Mutating a minibinder against S-adenosylmethionine decarboxylase

The target is S-adenosylmethionine decarboxylase proenzyme from Planctomycetaceae, or possibly one domain of it: MEHLGQHVIIELWGCQESVINDAALVRTAMLDAVRAANATLLDLNVHMFSPHGVTGVAVLSESHLSVHSWPEYGYVAADVFTCGNTTKPQAAAETLKRHFGSTHTVVTELRRGEFPKPAPSSAKAGKKKHNRPALAEPAAV

The starting binder has 67 residues: ENLEEKIEKYVEKEFEKAKKLVGNQPFVLLFLFTTKDGDLVFVKVFFEKKGNKWEGEMEIKIKKANQ

The predicted pose of the binder on its target:
């Protein structure tokens, strides 16, 4: 095992204001997202702020799922942290997008708790660095 | 402009932000867009640093609204 967990950071833009400012609807979305992620729910707390905004935190056997909404900007910040190899955190993001009506969602997936390597390679980076990937041309399906 | 050009600009912008977070580890960006016609567009890019350069491998899928 090279790392302890998988963390997705989710930016949901273009959300429906009334949905993401509704604690009951946010709660339902989070329950569905936990199921879609193949995770086990232990506890769920959803809090409504004044004058607007909802925060939800789900405690999972695998770690957590959280959301916070800014209805005034149509935006939700969410994150899913899971351990193991059976969870599907990308599916949680897709589920939240559907529930919130987000028109564009960005997911950054990264590893957490990466074990230190016993011996590094001796390769050296050059002083000049590059900052932009070369993108492969995809086949649209 | 056209959809692919809009996607590439957005990917480039989000890559620069994510790079500051991830350091040198490989990472995935996933973009989920809903068009005005209701189509769902999935853009998945796997980024990996090889030597001093980042390389991105992009995959685009479109699910039509009535399929």
């Amino acid at each position: 095992m090279e790392h302890l967990g998988q963390h997705v950071i989710i930016e949901l833009w273009g959300c429906q204001e009334s949905v993401i400012n509704d604690a009951a609807l946010v709660r339902t979305a989070m329950l569905d997202a936990v199921r879609a992620a193949n995770a086990t729910l232990l506890d769920l707390n959803v809090h409504m702020f004044s004058p607007h905004g909802v925060t939800g935190v789900a405690v999972l056997s695998e770690s957590h799922l959280s959301v916070h909404s800014w209805p005034e900007y149509g935006y939700v910040a969410a994150d899913v942290f899971t351990c193991g190899n059976t969870t599907k955190p990308q599916a949680a993001a897709e589920t939240l997008k559907r529930h919130f009506g987000s028109t564009h969602t960005v997911v950054t997936e990264l590893r957490r708790g990466e074990f230190p390597k016993p011996a590094p390679s001796s390769a050296k980076a050059g002083k000049k660095k590059h900052n932009r990937p070369a993108l492969a041309e995809p086949a649209a399906v | 402009e056209n959809l692919e050009e809009k996607i590439e600009k957005y990917v480039e912008k989000e890559f620069e932000k994510a790079k500051k977070l991830v350091g040198n580890q490989p990472f995935v960006l996933l973009f989920l867009f809903t068009t005005k016609d209701g189509d769902l567009v999935f853009v998945k890019v796997f980024f990996e640093k090889k030597g001093n350069k980042w390389e991105g491998e992009m995959e685009i899928k479109i699910k039509k609204a009535n399929q």

The site centres on the target strand from T103 to R111, with helical Q90, E94 and K97 nearby. The binder's first strand pairs with it through backbone hydrogen bonds, while the binder's helix lies against target I9, V106 and L110. All structures and effects on binding come from computer prediction, not measurement. Each variant is compared with the reference, the best design so far, and mutations are always in the binder.

The first variant combines Q25M and N52I. Loop residue Q25 lies against target L110 and hydrogen-bonds to the backbone of R111, while N52 has no lasting contact. With these mutations, predicted binding weakens, and the complex cannot be modelled reliably. Methionine lacks glutamine's amide, so a lost hydrogen bond may be responsible.

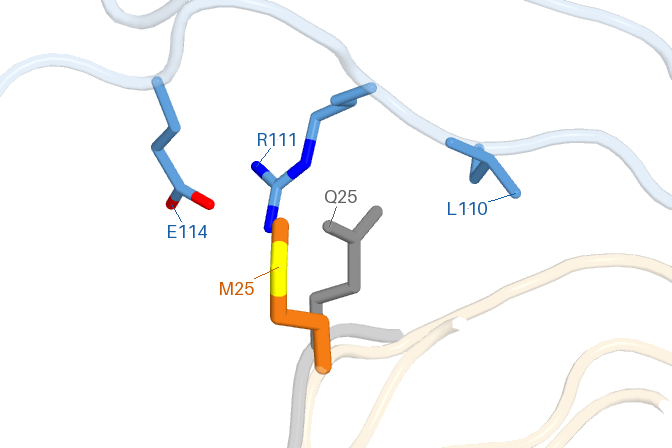
Q25M overlaid on the reference near target L110, R111 and E114, with the old side chain gray, the new one orange and target residues blue. Only one of the repeated predictions is pictured each time, with dashes for its possible hydrogen bonds; only those that persist from model to model count as bonds in the text.

F15N, L29I and F33M alter a helix residue touching target P133 and strand residues touching target T108 and H104, respectively. Together they weaken computed binding, leaving the binder's placement uncertain. Removing two aromatic rings could disturb either the interface or the binder's own core.

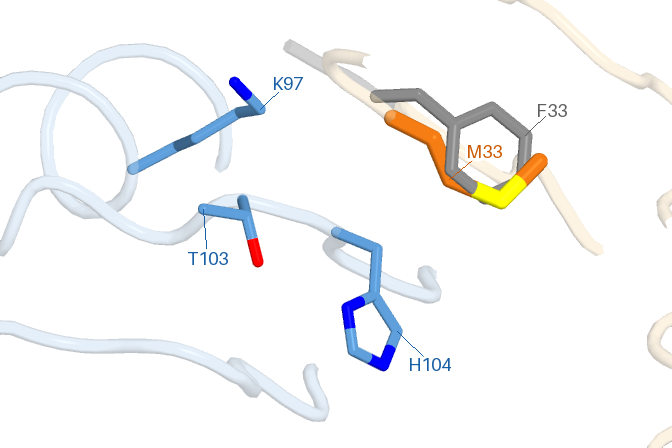
F33M with target K97, T103 and H104.

E14W and Q25W replace a helix residue resting on target V106 and the loop residue bonded to target R111. Once they are made, the binder is predicted to bind more loosely. No dependable arrangement emerges, perhaps because both positions suit flexible polar side chains better than bulky rings.

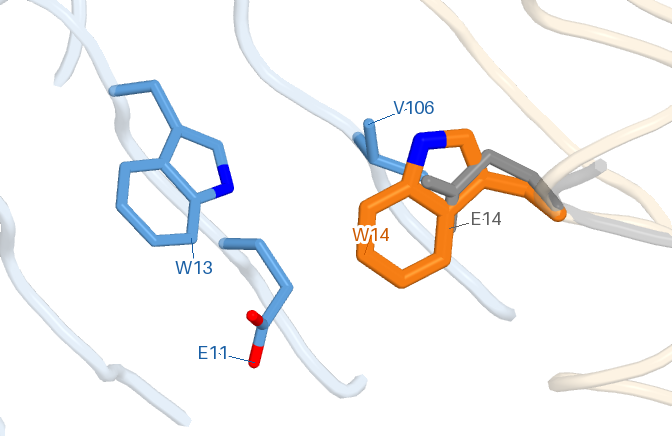
E14W overlaid on the reference near target E11, W13 and V106.

Next come V28P and N52D. The backbone of V28 pairs with target E109, whereas N52 makes no consistent contact. Applied to the reference, the pair disfavors modelled binding, and the docking becomes uncertain. Proline has no backbone NH and fits strands poorly, so it plausibly disrupts the pairing.

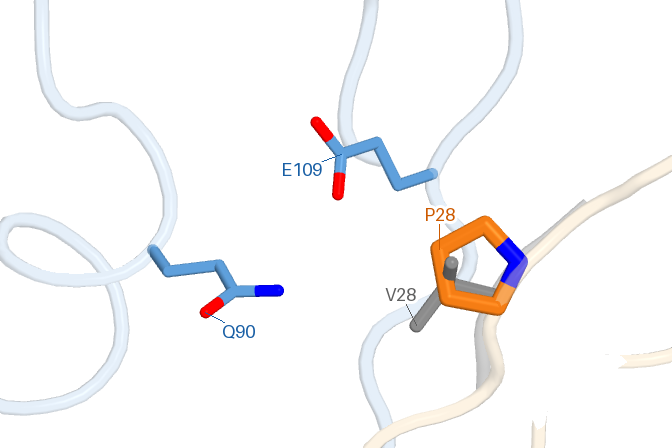
V28P overlaid on the reference near target Q90 and E109.

Three changes follow: Y10L, V28E and F33Y, at positions touching target V106, E109 and H104, respectively. The predicted outcome is little change, and the starting design remains the reference. The binder shifts, L10 loses steady contact, and Y33 still meets target H104. E28 keeps the backbone pairing and hydrogen-bonds to target Q90, but sits near the like-charged E109. Gains and losses may cancel.

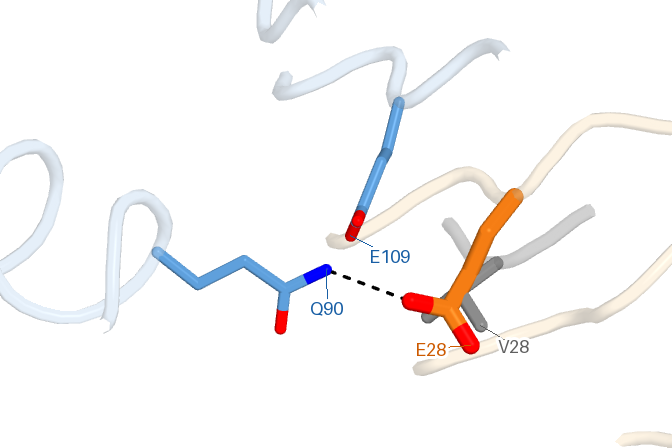
V28E with target Q90 and E109.

L29Y, V45L and I60M involve all three binder strands: L29 contacts target T108, V45 grazes target L135, and I60 rests on target P138. If they are applied, binding is expected to go down. The model cannot place this variant reliably; tyrosine may crowd the paired strands, though the mutations cannot be separated.

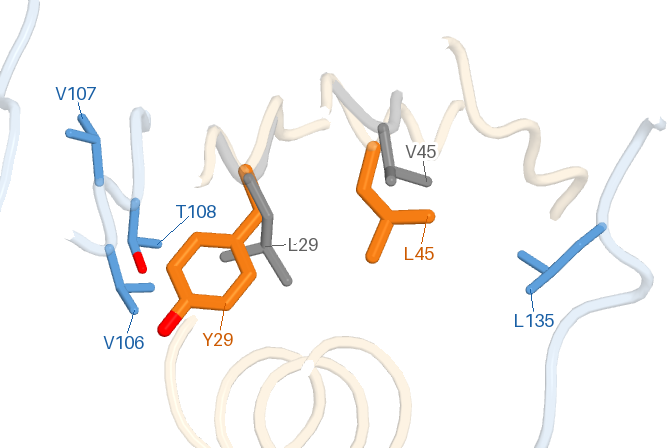
L29Y and V45L overlaid on the reference near target V106, V107, T108 and L135.

F15V shrinks the helix residue on target P133, and G56W enlarges a strand residue that skims target P133 to A136. With both, predicted binding weakens and no trustworthy complex results. Tryptophan may not fit where glycine did, and valine, like asparagine earlier, may leave the phenylalanine's space unfilled.

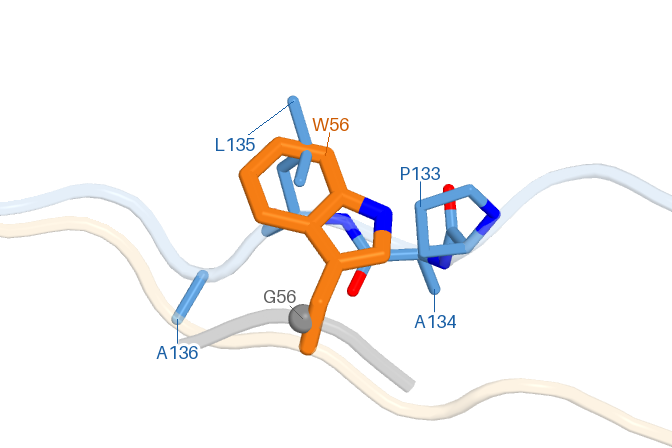
G56W overlaid on the reference near target P133, A134, L135 and A136.

L29V shortens the side chain against target T108, and E59N changes a strand residue with no stable target contact. The pair weakens computed binding, again without a reliable placement. Smaller, larger and isomeric replacements for L29 have all accompanied declines, suggesting that leucine's shape matters, although none was tested alone.

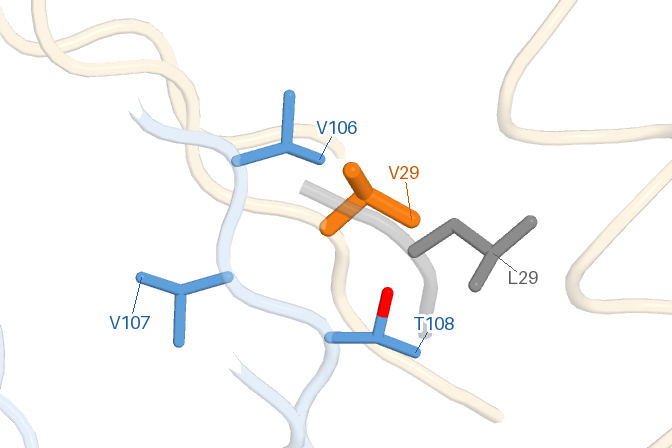
L29V with target V106, V107 and T108.

F31I replaces a first-strand ring lying on target V106, and L40E replaces a second-strand leucine lying on target K97. Once they are made, the binder is predicted to bind far more tightly, and this variant becomes the reference. The binder repositions, with I31 only brushing target T105 and V106 and E40 making no steady contact. Binder L29, L32 and T34 lose their respective interactions with target T108, E94 and K97. These contacts do not explain the gain. A smaller residue at 31 might ease the fit, and glutamate might complement the nearby lysine.

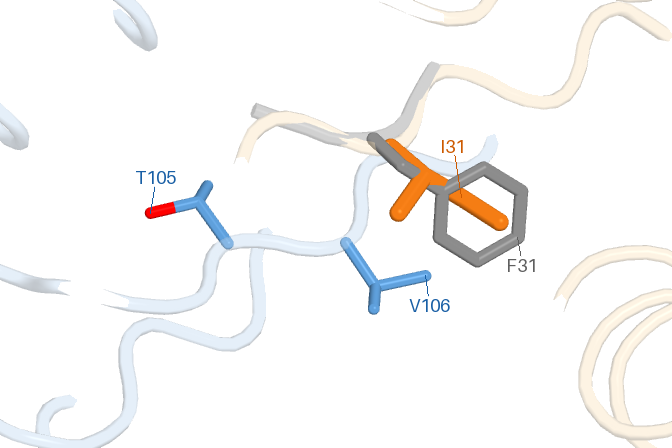
F31I with target T105 and V106.

F27S and I31Y change strand residues with only glancing contacts, F27 with target T108 and E109, and I31 with target T105 and V106. Applied to the new reference, they strongly disfavor modelled binding, and the binder's position becomes uncertain. Restoring a ring at 31 may crowd the interface, while removing one at 27 may cost internal support.

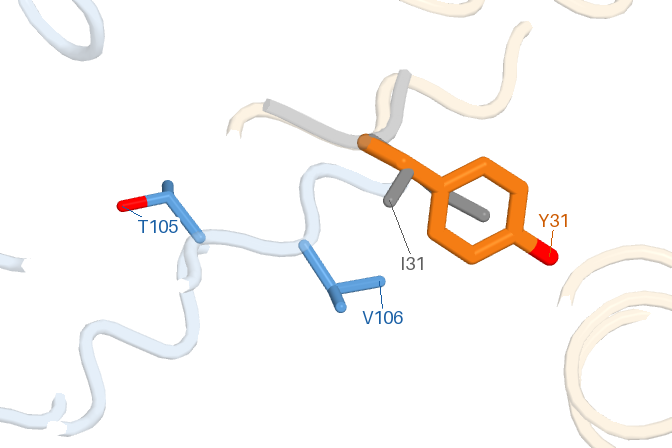
I31Y overlaid on the reference near target T105 and V106.

The next changes are Y10N and F27R. Helix residue Y10 now touches and hydrogen-bonds to target H104, and F27 skirts target T108 and E109. The predicted outcome is a large decline. N10 retains both interactions, and R27 pairs its backbone with target E109 but presses against the positively charged R111. As the binder moves, its E14 and V28 gain contacts with target H104 and E109, but Q25 loses its bond to target R111. Charge repulsion could add to the loss of the ring at 27.

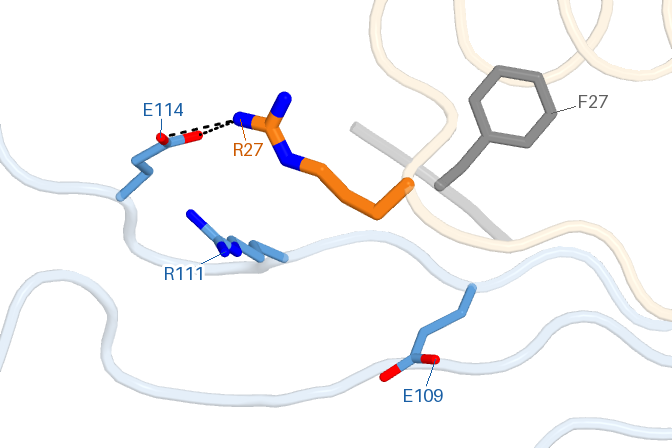
F27R with target E109, R111 and E114, the old binder overlaid on the new arrangement.

V28T, L30T and F33L all lie in the pairing strand. V28 bonds to the backbone of target E109, L30 pairs with target V107 and touches it and Q90, and F33 lies on target H104. If these are applied, binding is expected to go up, so they are carried forward. In the shifted complex, both backbone pairings persist, L33 still touches target H104, and T30 hydrogen-bonds to target Q90. Binder L32 regains target E94, and T34 regains its bond to target K97. Threonine probably suits this partly polar surface because it favors strands and offers a hydroxyl, though the credit is shared.

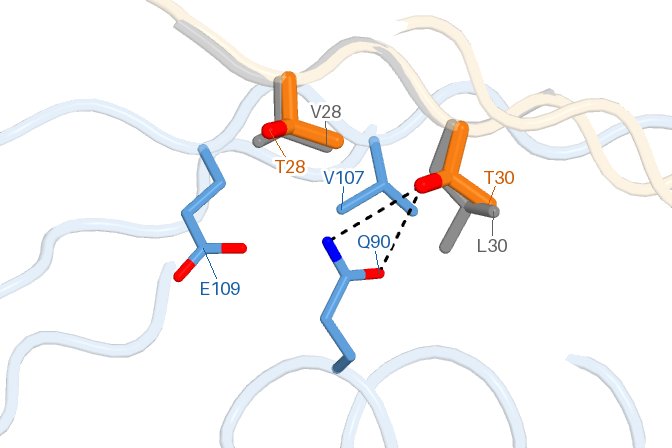
L30T and V28T with target Q90, V107 and E109.

E14Q, L21F and E40Q come next. In the current reference, E14 touches target V106, L21 touches target I9, and E40 now forms a salt bridge with target K97. With these mutations, predicted binding weakens. The binder shifts and Q14 keeps its contact, but F21 loses steady hold of target I9 and Q40 only grazes target K97. Losing the charge pair and the hydrophobic contact probably both matter.

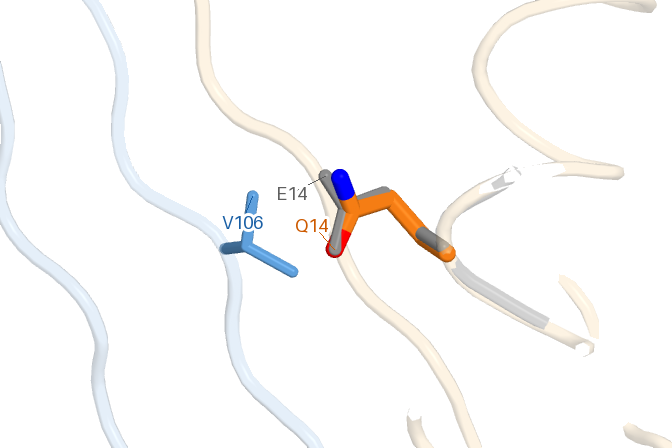
E14Q with target V106, the old binder overlaid on the new arrangement.

E14M and V22Q change helix residues resting on target V106 and L110, respectively. They greatly weaken computed binding. The binder moves, yet both new residues keep the same partners, so the contacts offer no clear explanation. Position 14 may need its negative charge, which every replacement so far removes.

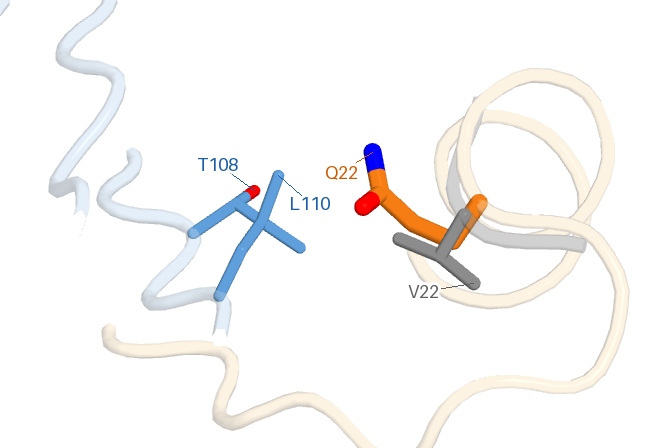
V22Q with target T108 and L110, the old binder overlaid on the new arrangement.

E14K and V22I revisit those positions against target V106 and L110, joined by L29K, where leucine lightly touches target V106 to T108. Once they are made, the binder is predicted to bind far more loosely, with no dependable placement. Reversing the charge at 14 and putting lysine at the apparently shape-sensitive position 29 are both plausible causes.

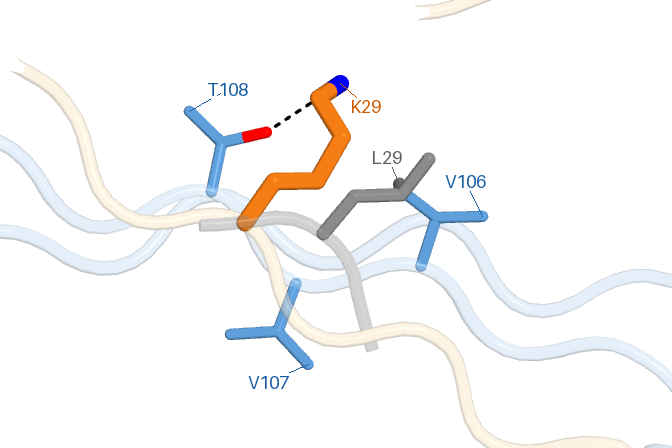
L29K with target V106, V107 and T108.

Y10H and E40W replace the tyrosine on target H104 and the glutamate paired with target K97. Applied to the reference, they disfavor modelled binding. H10 touches and hydrogen-bonds to target H104, and W40 spreads over target E94, K97 and R98. As the binder shifts, its T34 bonds to the backbone of target S102 and its F42 reaches target E94, but T30 loses its bond to target Q90. The broader contact apparently fails to repay that loss and the missing salt bridge.

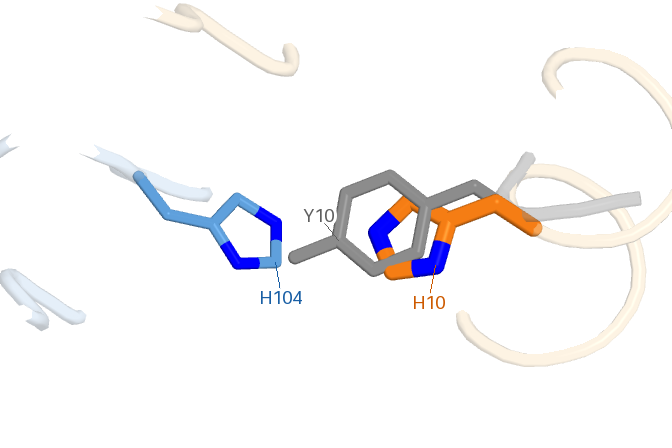
Y10H with target H104, the old binder overlaid on the new arrangement.

Two further changes are Y10V, at the helix residue on target H104, and K44Q, at a second-strand residue with no lasting contact. The predicted outcome is an improvement, and both are kept. V10 just brushes target H104, and Q44 just reaches target Q90. In the adjusted complex, binder E14 hydrogen-bonds to target H104 and T30 nestles against target V107. The small valine may give E14 access to the histidine, although K44Q could also contribute.

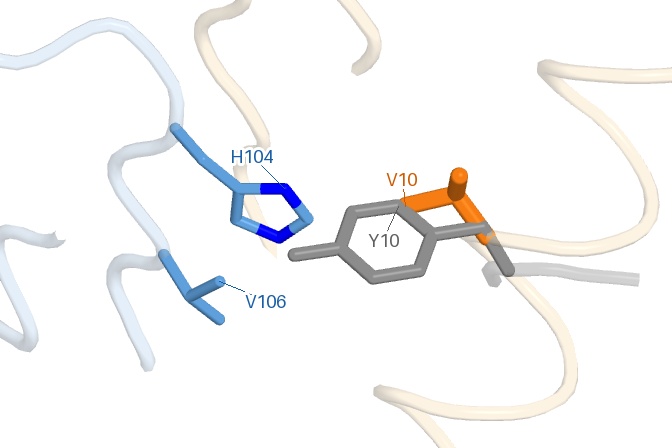
Y10V with target H104 and V106.

The best design carries Y10V, V28T, L30T, F31I, F33L, L40E and K44Q. Its interface is confidently modelled, and its predicted binding is far better than at the start: ENLEEKIEKVVEKEFEKAKKLVGNQPFTLTILLTTKDGDEVFVQVFFEKKGNKWEGEMEIKIKKANQ

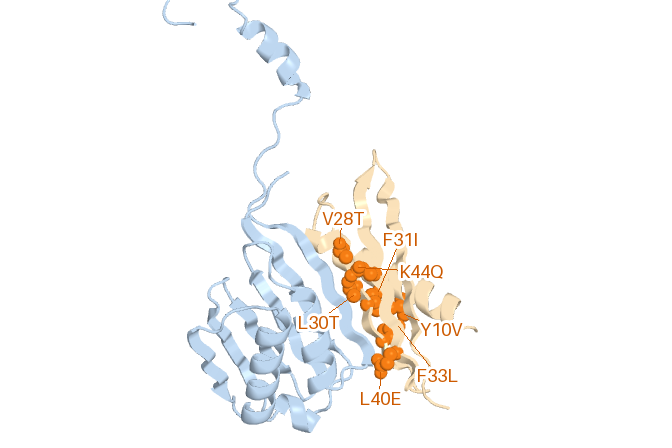
The final complex, with the target pale blue, the binder pale orange and side chains that differ from the start as orange spheres.

The predictions favor a binder built on strand pairing, with the backbones of binder positions 28, 30, 32 and 34 bonded to target E109, V107, T105 and T103. Threonine suits 28, 30 and 34, the latter two also bonding to target Q90 and K97. Medium aliphatic side chains suit 29 and 31 to 33, with L32 lying across target E94, K97 and T105, and L33 on target H104.

Around this strand, the predictions favor glutamate at binder 40 for target K97, glutamate at 14 for target H104, leucine at 21 for target I9, glutamine at 25 for the backbone of target R111, and a small nonpolar residue at 10. They argue against proline in the pairing strand, a ring at 31, positive charge beside target R111, and replacing binder F15, V22, F27 or L29. Because every variant combines mutations, each of these preferences is an inference.